Client: The target is the divalent-cation tolerance protein CutA from Methanoregulaceae: MTKKSGLVVILSTTAPEEAPVIAEKLVAEHLVACVNILPVRSIYRWQEKTCDDEEQLLIMKTTEENAGTVTTAIKKLHSYVVPEIIVLPVTGGYPPYLGWVARETGSRNQGLQA
The starting antibody Fv, numbered sequentially along each chain: VH: QVQLKESGPGLVAPSQSLSITCTVSGFSLSDYFINWVRQPPGKGLEWLGMILTMGYEVYNSALKSRLSISKDNSKSQVFLKMNSLHTDDTARYYCARGRLTSFDYWGQGTTLTVSS VL: DIQMTQSPASLSASVGETVTITCRASGNDNNNVAWYQQKQGKSPQLLVYYDDKLADGVPSRFSGSGSGTQYSLKINSLQPEDFGSYYCQHSSVLSDTFGGGTKLEIK

Folding the sequences together gives this model.
Amino acid sequence: MTKKSGLVVILSTTAPEEAPVIAEKLVAEHLVACVNILPVRSIYRWQEKTCDDEEQLLIMKTTEENAGTVTTAIKKLHSYVVPEIIVLPVTGGYPPYLGWVARETGSRNQGLQA
Amino acid sequence: QVQLKESGPGLVAPSQSLSITCTVSGFSLSDYFINWVRQPPGKGLEWLGMILTMGYEVYNSALKSRLSISKDNSKSQVFLKMNSLHTDDTARYYCARGRLTSFDYWGQGTTLTVSS
Amino acid sequence: DIQMTQSPASLSASVGETVTITCRASGNDNNNVAWYQQKQGKSPQLLVYYDDKLADGVPSRFSGSGSGTQYSLKINSLQPEDFGSYYCQHSSVLSDTFGGGTKLEIK
């Protein structure tokens, strides 16, 4: 039985040199609890060309409550005009881990200041 | 109370190296980023670089070959080093606490004069 | 790197007037603009971040606005303590760039 956890996973891809900086800033501000960074090969069309790039995928864990704030922060930090930002609901998981995510991000609504 | 304070040599000869220390209090360097900015006399602000909580360093691309930023979390200190100084490096040097995209607290700055 | 063209370079105004300072970004790169005040002989202080968000403790007579490549700082009902220099800042994840500054003098 799937239950609403109040948590989301946010996916974003970025240039390899940007990924660790974005990840560290989001974690330090307690906007996300964790970021996994994976090298990826991205194949897509852009401006009528097929592109094939080496990028890094950020897998971010946070609360539903924070998702809009995190999306805004990524947009401000990201070098792309139209960055990939996808929000996925977490429908279940290991309760101690899910609880940890909520605790690391749930008390930080003041963390997104200047 | 959040505070940052820069200290440096004041006067340095050309071609020598600069070392400036930023000492922070009221917050931990494991939680916040530190930026370096300079301001030549009568001129505007120029960002030099930053050091993140885990020690990642980012530099102004025009100055990167001459700059090094490091820190010691246990001493609450961040260090700016600049090599091969010119008279054009004469400026007031600030450290500032970084957030996501802006700098919420600044030190008072320390003046560096590069002159023979 | 994005260049920020700030104007005017200097501005004289009377107490009670409304003034506007502008910055134009050289390119469209998810522009993220902050504004700082620097009083004579003092360090800069943050006024506005994320284009239009007021930093804590900043009077509501200050407001930021803008989109695309055009950004503004507006000061309503100018007060004597507003005298000084103002800087815009563009921030990206790997670079920060300041505008050339605006010196605001009170008549």

Consultant: All structures and binding effects here are inferred by computation rather than measured.

Client: What does the first step, VH F33L + G55S, do?

Consultant: Predicted binding is about the same. In CDR-H1, VH Phe33 rests against target Lys25 and Ala28, while the smaller leucine keeps only Lys25. Position 55 in CDR-H2 has no stable contact as either residue. The starting design stays.

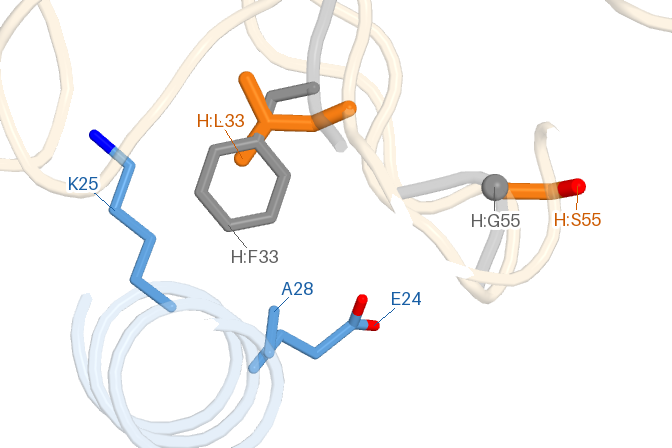
VH F33L + G55S near target Glu24, Lys25 and Ala28, with old side chains gray, new ones orange and target residues blue. Each close-up shows one of several predicted models, with close polar atoms joined by dashes; the text follows the consensus of the predictions, so the two can differ.

Client: And VH V58I + S102D?

Consultant: The modelled interaction is essentially unchanged, so neither is kept. Isoleucine in CDR-H2 packs against target Val21, which valine only grazes. In CDR-H3, aspartate loses serine's hydrogen bond to the target Ala114 backbone, and VH Arg99 loses its salt bridge to target Glu29. Gains and losses may cancel.

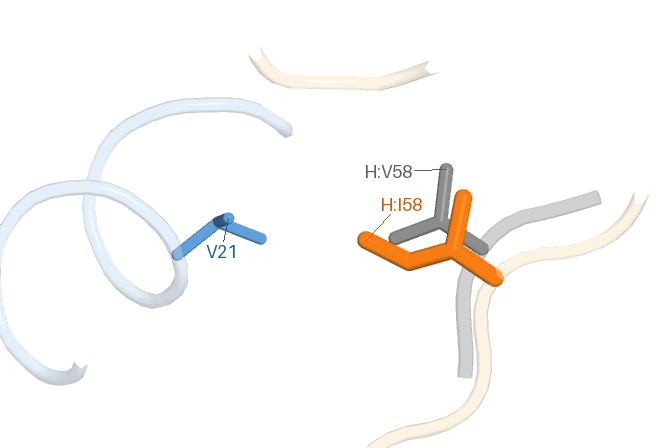
VH V58I beside target Val21.

Client: What about VL Y49H, in the framework?

Consultant: It is computed to be neutral and is left out. Tyrosine lies against Gln113 and Ala114 in the target's tail, and histidine makes no lasting contact. VH Leu100 picks up target Ala73 and Leu77, which may compensate.

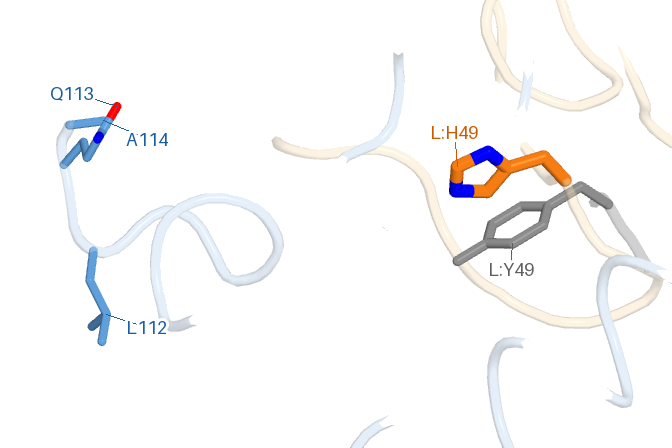
VL Y49H with target Leu112, Gln113 and Ala114.

Client: How does VL D51E + L94T fare?

Consultant: Predicted binding holds level, and the start remains the best design so far. Either acid at this CDR-L2 position forms a salt bridge with target Lys76. In CDR-L3, threonine gives up most of leucine's packing on target Glu17 and Glu18, at no evident net cost.

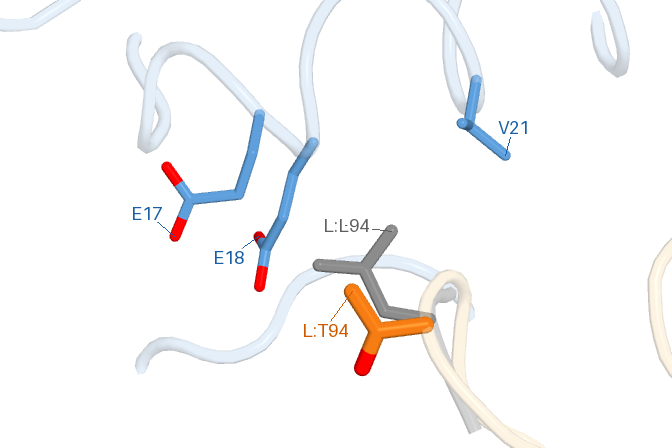
VL L94T with target Glu17, Glu18 and Val21.

Client: Suppose we take VH F33V + VL N32D?

Consultant: The model sees no real difference, and neither is adopted. Valine loses target Ala28 and only brushes Lys25, again suggesting that the VH ring is dispensable. In CDR-L1, aspartate lies against target Lys76 as asparagine does, without forming a salt bridge.

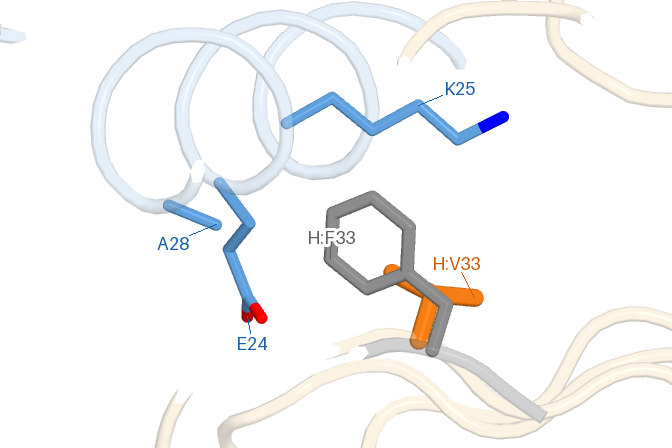
VH F33V with target Glu24, Lys25 and Ala28.

Client: What happens with VH V58F + VL D51N?

Consultant: The design is far less likely to bind, by the model, and is rejected. It has no reliable pose, so its contacts cannot be read. Phenylalanine may be too bulky beside target Val21, and asparagine lacks the charge that paired with target Lys76. Either could be responsible.

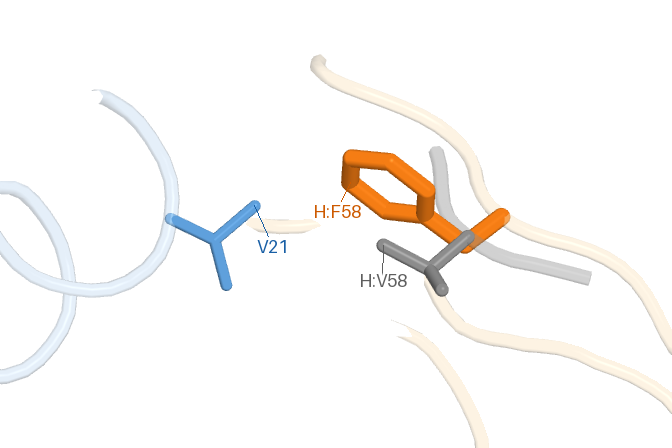
VH V58F with target Val21.

Client: And VH Y32F + VL V93P?

Consultant: Predicted binding is stronger, and this becomes the best design so far. In CDR-L3, proline keeps valine's contacts with target Glu18, Val21 and Ile22 and adds Leu77. Its nonpolar ring plausibly suits this largely hydrophobic patch between helices and may stiffen the loop. VH position 32, in CDR-H1, makes no stable contact before or after, though the pairing prevents crediting proline alone.

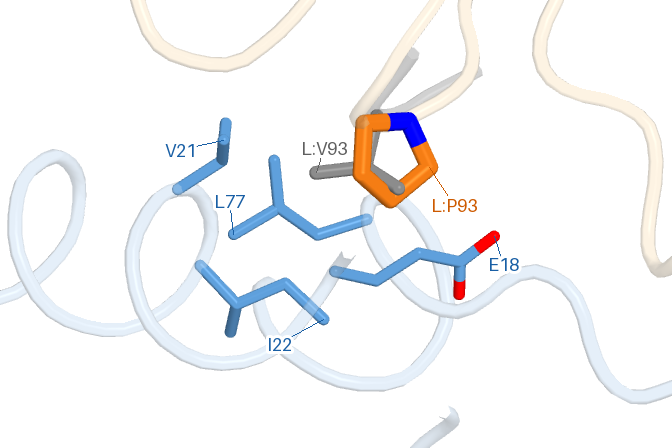
VL V93P with target Glu18, Val21, Ile22 and Leu77.

Client: What does VL D29Y do on that background?

Consultant: It leaves predicted binding about where it is and is not kept. Both side chains only skim target Ser79 and Val81, so this CDR-L1 position seems peripheral.

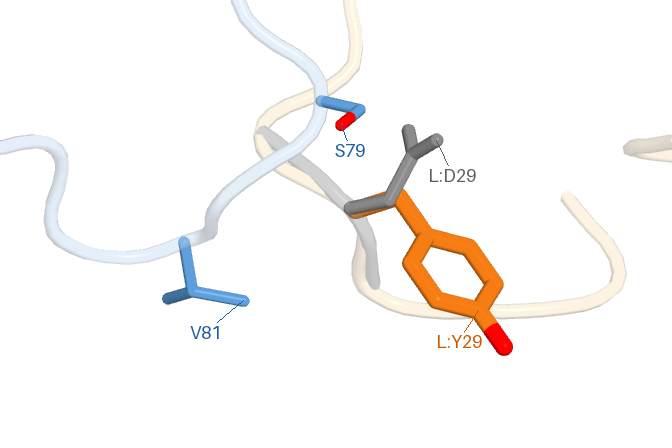
VL D29Y near target Ser79 and Val81.

Client: How about VH F33V + R99S?

Consultant: The modelled interaction gets weaker, so both are dropped. In CDR-H3, arginine forms a salt bridge with target Glu29 and hydrogen bonds to the backbone of Gly111 and Leu112, whereas serine hardly reaches Glu29. Valine sheds most of the ring's packing on target Glu24, Lys25 and Ala28. Since F33V is tolerated in an earlier step, the lost arginine is the likelier cause.

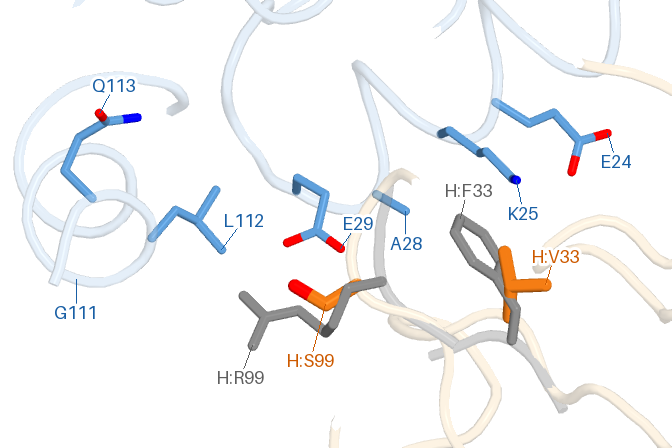
VH F33V + R99S with target Glu24, Lys25, Ala28, Glu29 and Gly111 to Gln113.

Client: What comes of VH T53P, in CDR-H2?

Consultant: It is predicted to strengthen binding and joins the best design so far. Threonine hydrogen bonds to target Glu24 through both backbone and side chain, while proline only grazes Glu24 and Ala28, so direct contacts don't explain the gain. Proline may favor a better loop shape: VH Leu52 now packs against target Lys25, although VH Phe33 loses some packing.

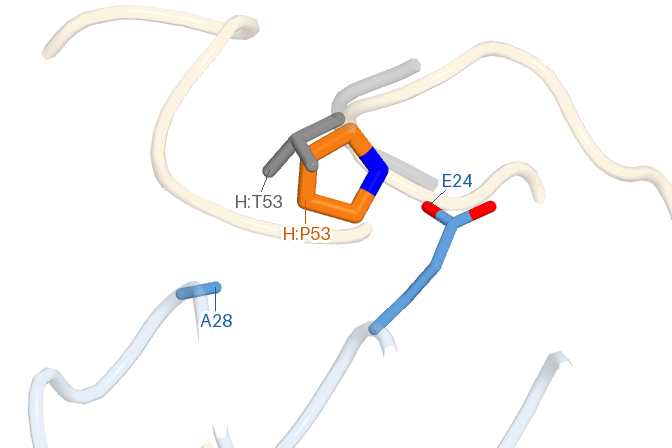
VH T53P with target Glu24 and Ala28.

Client: And VH G55R + VL N30M + VL Y50E?

Consultant: This set is computed to be unfavorable and is discarded. In CDR-L1, Asn30 hydrogen bonds to target Lys75 and the His78 backbone around the end of a helix, but methionine lacks that amide and loses contact. In CDR-L2, glutamate gives up tyrosine's packing on target Thr72, Lys76 and Ala114. VH arginine, like glycine, scarcely meets target Glu24. The VL losses look the likelier causes, though neither is isolated.

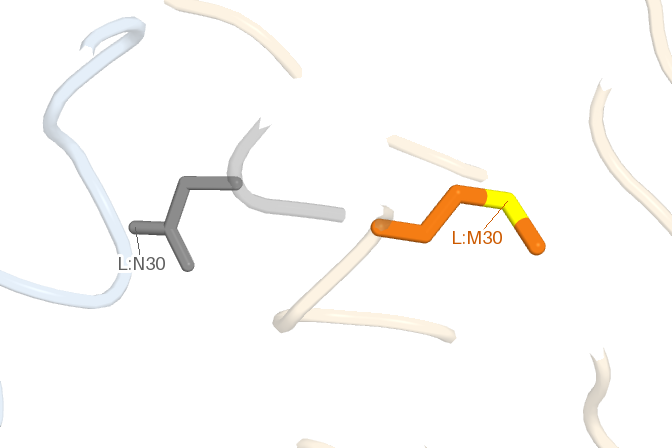
VL N30M, with the old binder overlaid on the new pose and no target residue near enough to draw.

Client: What about VH P53L + VL Y49R + VL L94M?

Consultant: Predicted binding is weaker, so none is carried forward. VH leucine restores a backbone hydrogen bond to target Glu24 and packs against Ala28, but VH Leu52 loses target Lys25. VL arginine forfeits tyrosine's packing and hydrogen bond on the target's tail, while methionine keeps the contacts with target Glu17 and Glu18. Removing the proline may contribute, given its effect alone.

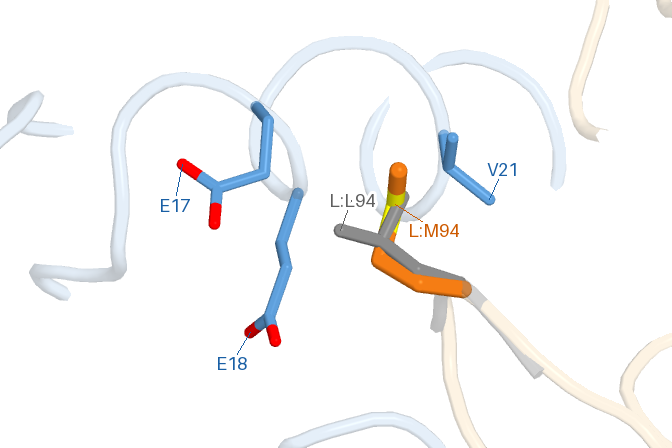
VL L94M with target Glu17, Glu18 and Val21.

Client: What does VH R99S do by itself?

Consultant: The modelled interaction gets much weaker, and arginine stays. Serine hydrogen bonds to target Glu29 but cannot replace the salt bridge or packing, and VH Leu100 and VL Tyr49 lose contacts with the target's tail. Arginine's length and charge probably both help, since the S102D design loses the bridge yet holds level with arginine still present.

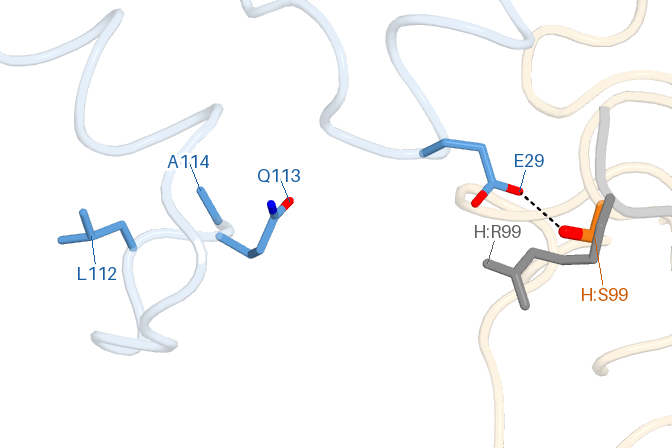
VH R99S with target Glu29, Leu112, Gln113 and Ala114.

Client: And VH L52N, in CDR-H2?

Consultant: It is predicted to weaken binding sharply and is rejected. Leucine packs against target Val21, Glu24 and Lys25 along one helix face. With asparagine the antibody takes a different pose, and this residue hydrogen bonds to the target Lys76 backbone instead. A nonpolar side chain here appears to anchor the original arrangement.

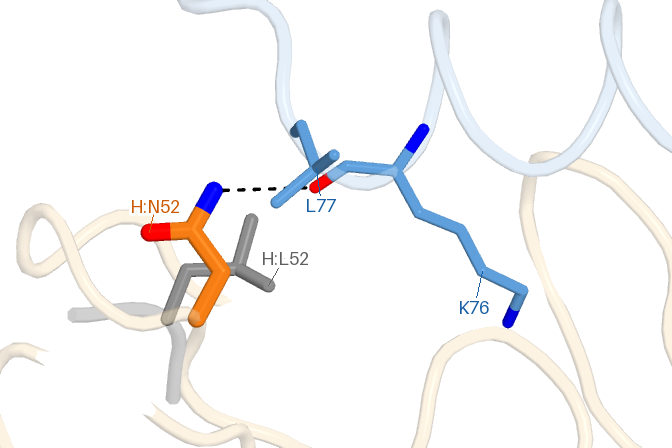
VH L52N with target Lys76 and Leu77, the old binder overlaid on the new pose.

Client: How does VH P53A + G55K + L100Y turn out?

Consultant: Predicted binding is much weaker, and all are dropped. Alanine regains the backbone hydrogen bond to target Glu24, which lysine hardly contacts. In CDR-H3, leucine nestles among target Lys25, Glu29, Leu31, Leu77 and Ala114. Tyrosine keeps the backbone hydrogen bond to Lys25 and reaches Leu26 and Ala73, but loses packing on Lys25 and Ala114, while neighboring binder contacts slip. Its bulk may displace the loop, though the missing proline could also matter.

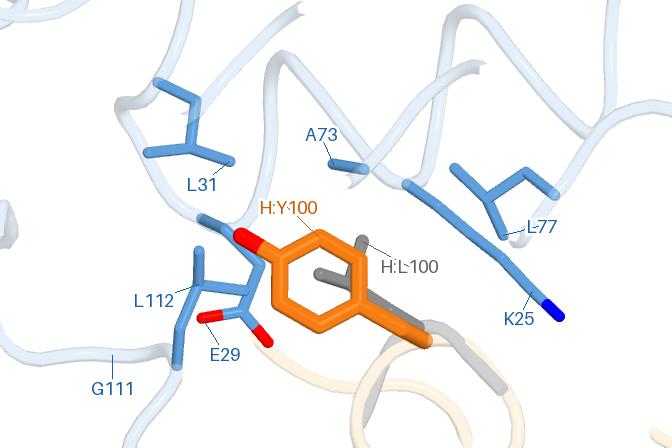
VH L100Y with target Lys25, Glu29, Leu31, Ala73, Leu77, Gly111 and Leu112.

Client: What about VH M54S + VH Y56R + VL N31D?

Consultant: The modelled interaction gets stronger, making this the best design so far. In CDR-H2, serine keeps the backbone hydrogen bond to target Glu24 and swaps methionine's packing for a side-chain hydrogen bond. Arginine keeps tyrosine's contact with target Pro20, loses Val21 and forms a salt bridge with Glu24. In CDR-L1, where asparagine has no stable contact, aspartate adds a salt bridge to target Lys75 and a backbone hydrogen bond to Lys76. Matching charges plausibly helps, but each change's share is unknown.

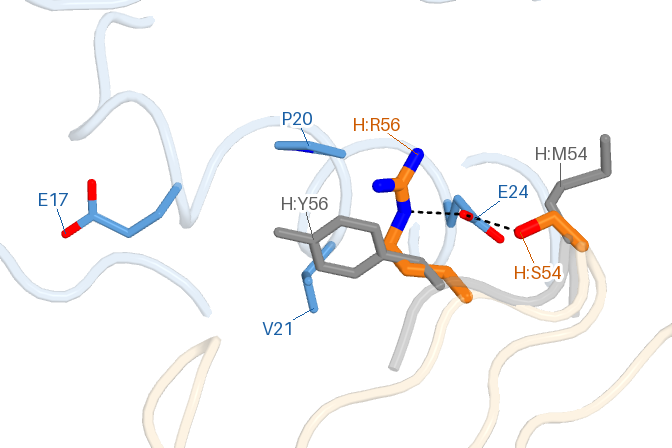
VH M54S + Y56R with target Glu17, Pro20, Val21 and Glu24.

Client: Which design is best overall?

Consultant: That one, carrying VH Y32F + T53P + M54S + Y56R and VL N31D + V93P. Its predicted binding is much stronger than the start's, with a confidently modelled interface.
Its sequence is: VH: QVQLKESGPGLVAPSQSLSITCTVSGFSLSDFFINWVRQPPGKGLEWLGMILPSGREVYNSALKSRLSISKDNSKSQVFLKMNSLHTDDTARYYCARGRLTSFDYWGQGTTLTVSS VL: DIQMTQSPASLSASVGETVTITCRASGNDNDNVAWYQQKQGKSPQLLVYYDDKLADGVPSRFSGSGSGTQYSLKINSLQPEDFGSYYCQHSSPLSDTFGGGTKLEIK

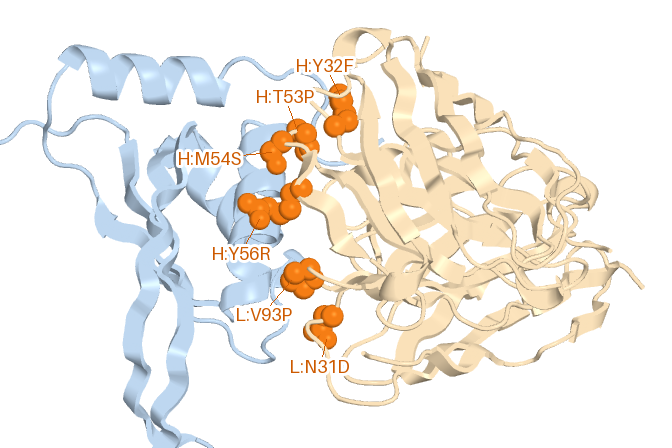
The final complex, with the target pale blue, the binder pale orange and side chains that differ from the start as orange spheres.

Client: What does this target want from a binder?

Consultant: The predictions favor nonpolar packing on its helices, bordered by complementary charges. That means leucine at VH 52 against target Val21 and Glu24, leucine at VH 100 near target Leu31 and Leu77, and proline at VL 93 against target Ile22 and Leu77. Proline is also favored at VH 53, perhaps for loop shape.

Target Glu29 and Glu24 are best met by arginines at VH 99 and 56, with a small hydrogen-bonding residue at VH 54. Target Lys75 and Lys76 suit acids at VL 31 and 51, alongside VL Asn30 for hydrogen bonds and VL Tyr50 for packing. VH 33 and VL 29 appear tolerant.

The clearest things to avoid are asparagine at VH 52 and serine at VH 99. Aromatics at VH 58 or 100, a neutral residue at VL 51, and replacements for VL Asn30 or Tyr50 also look unfavorable in the model, though that evidence comes only from combined changes.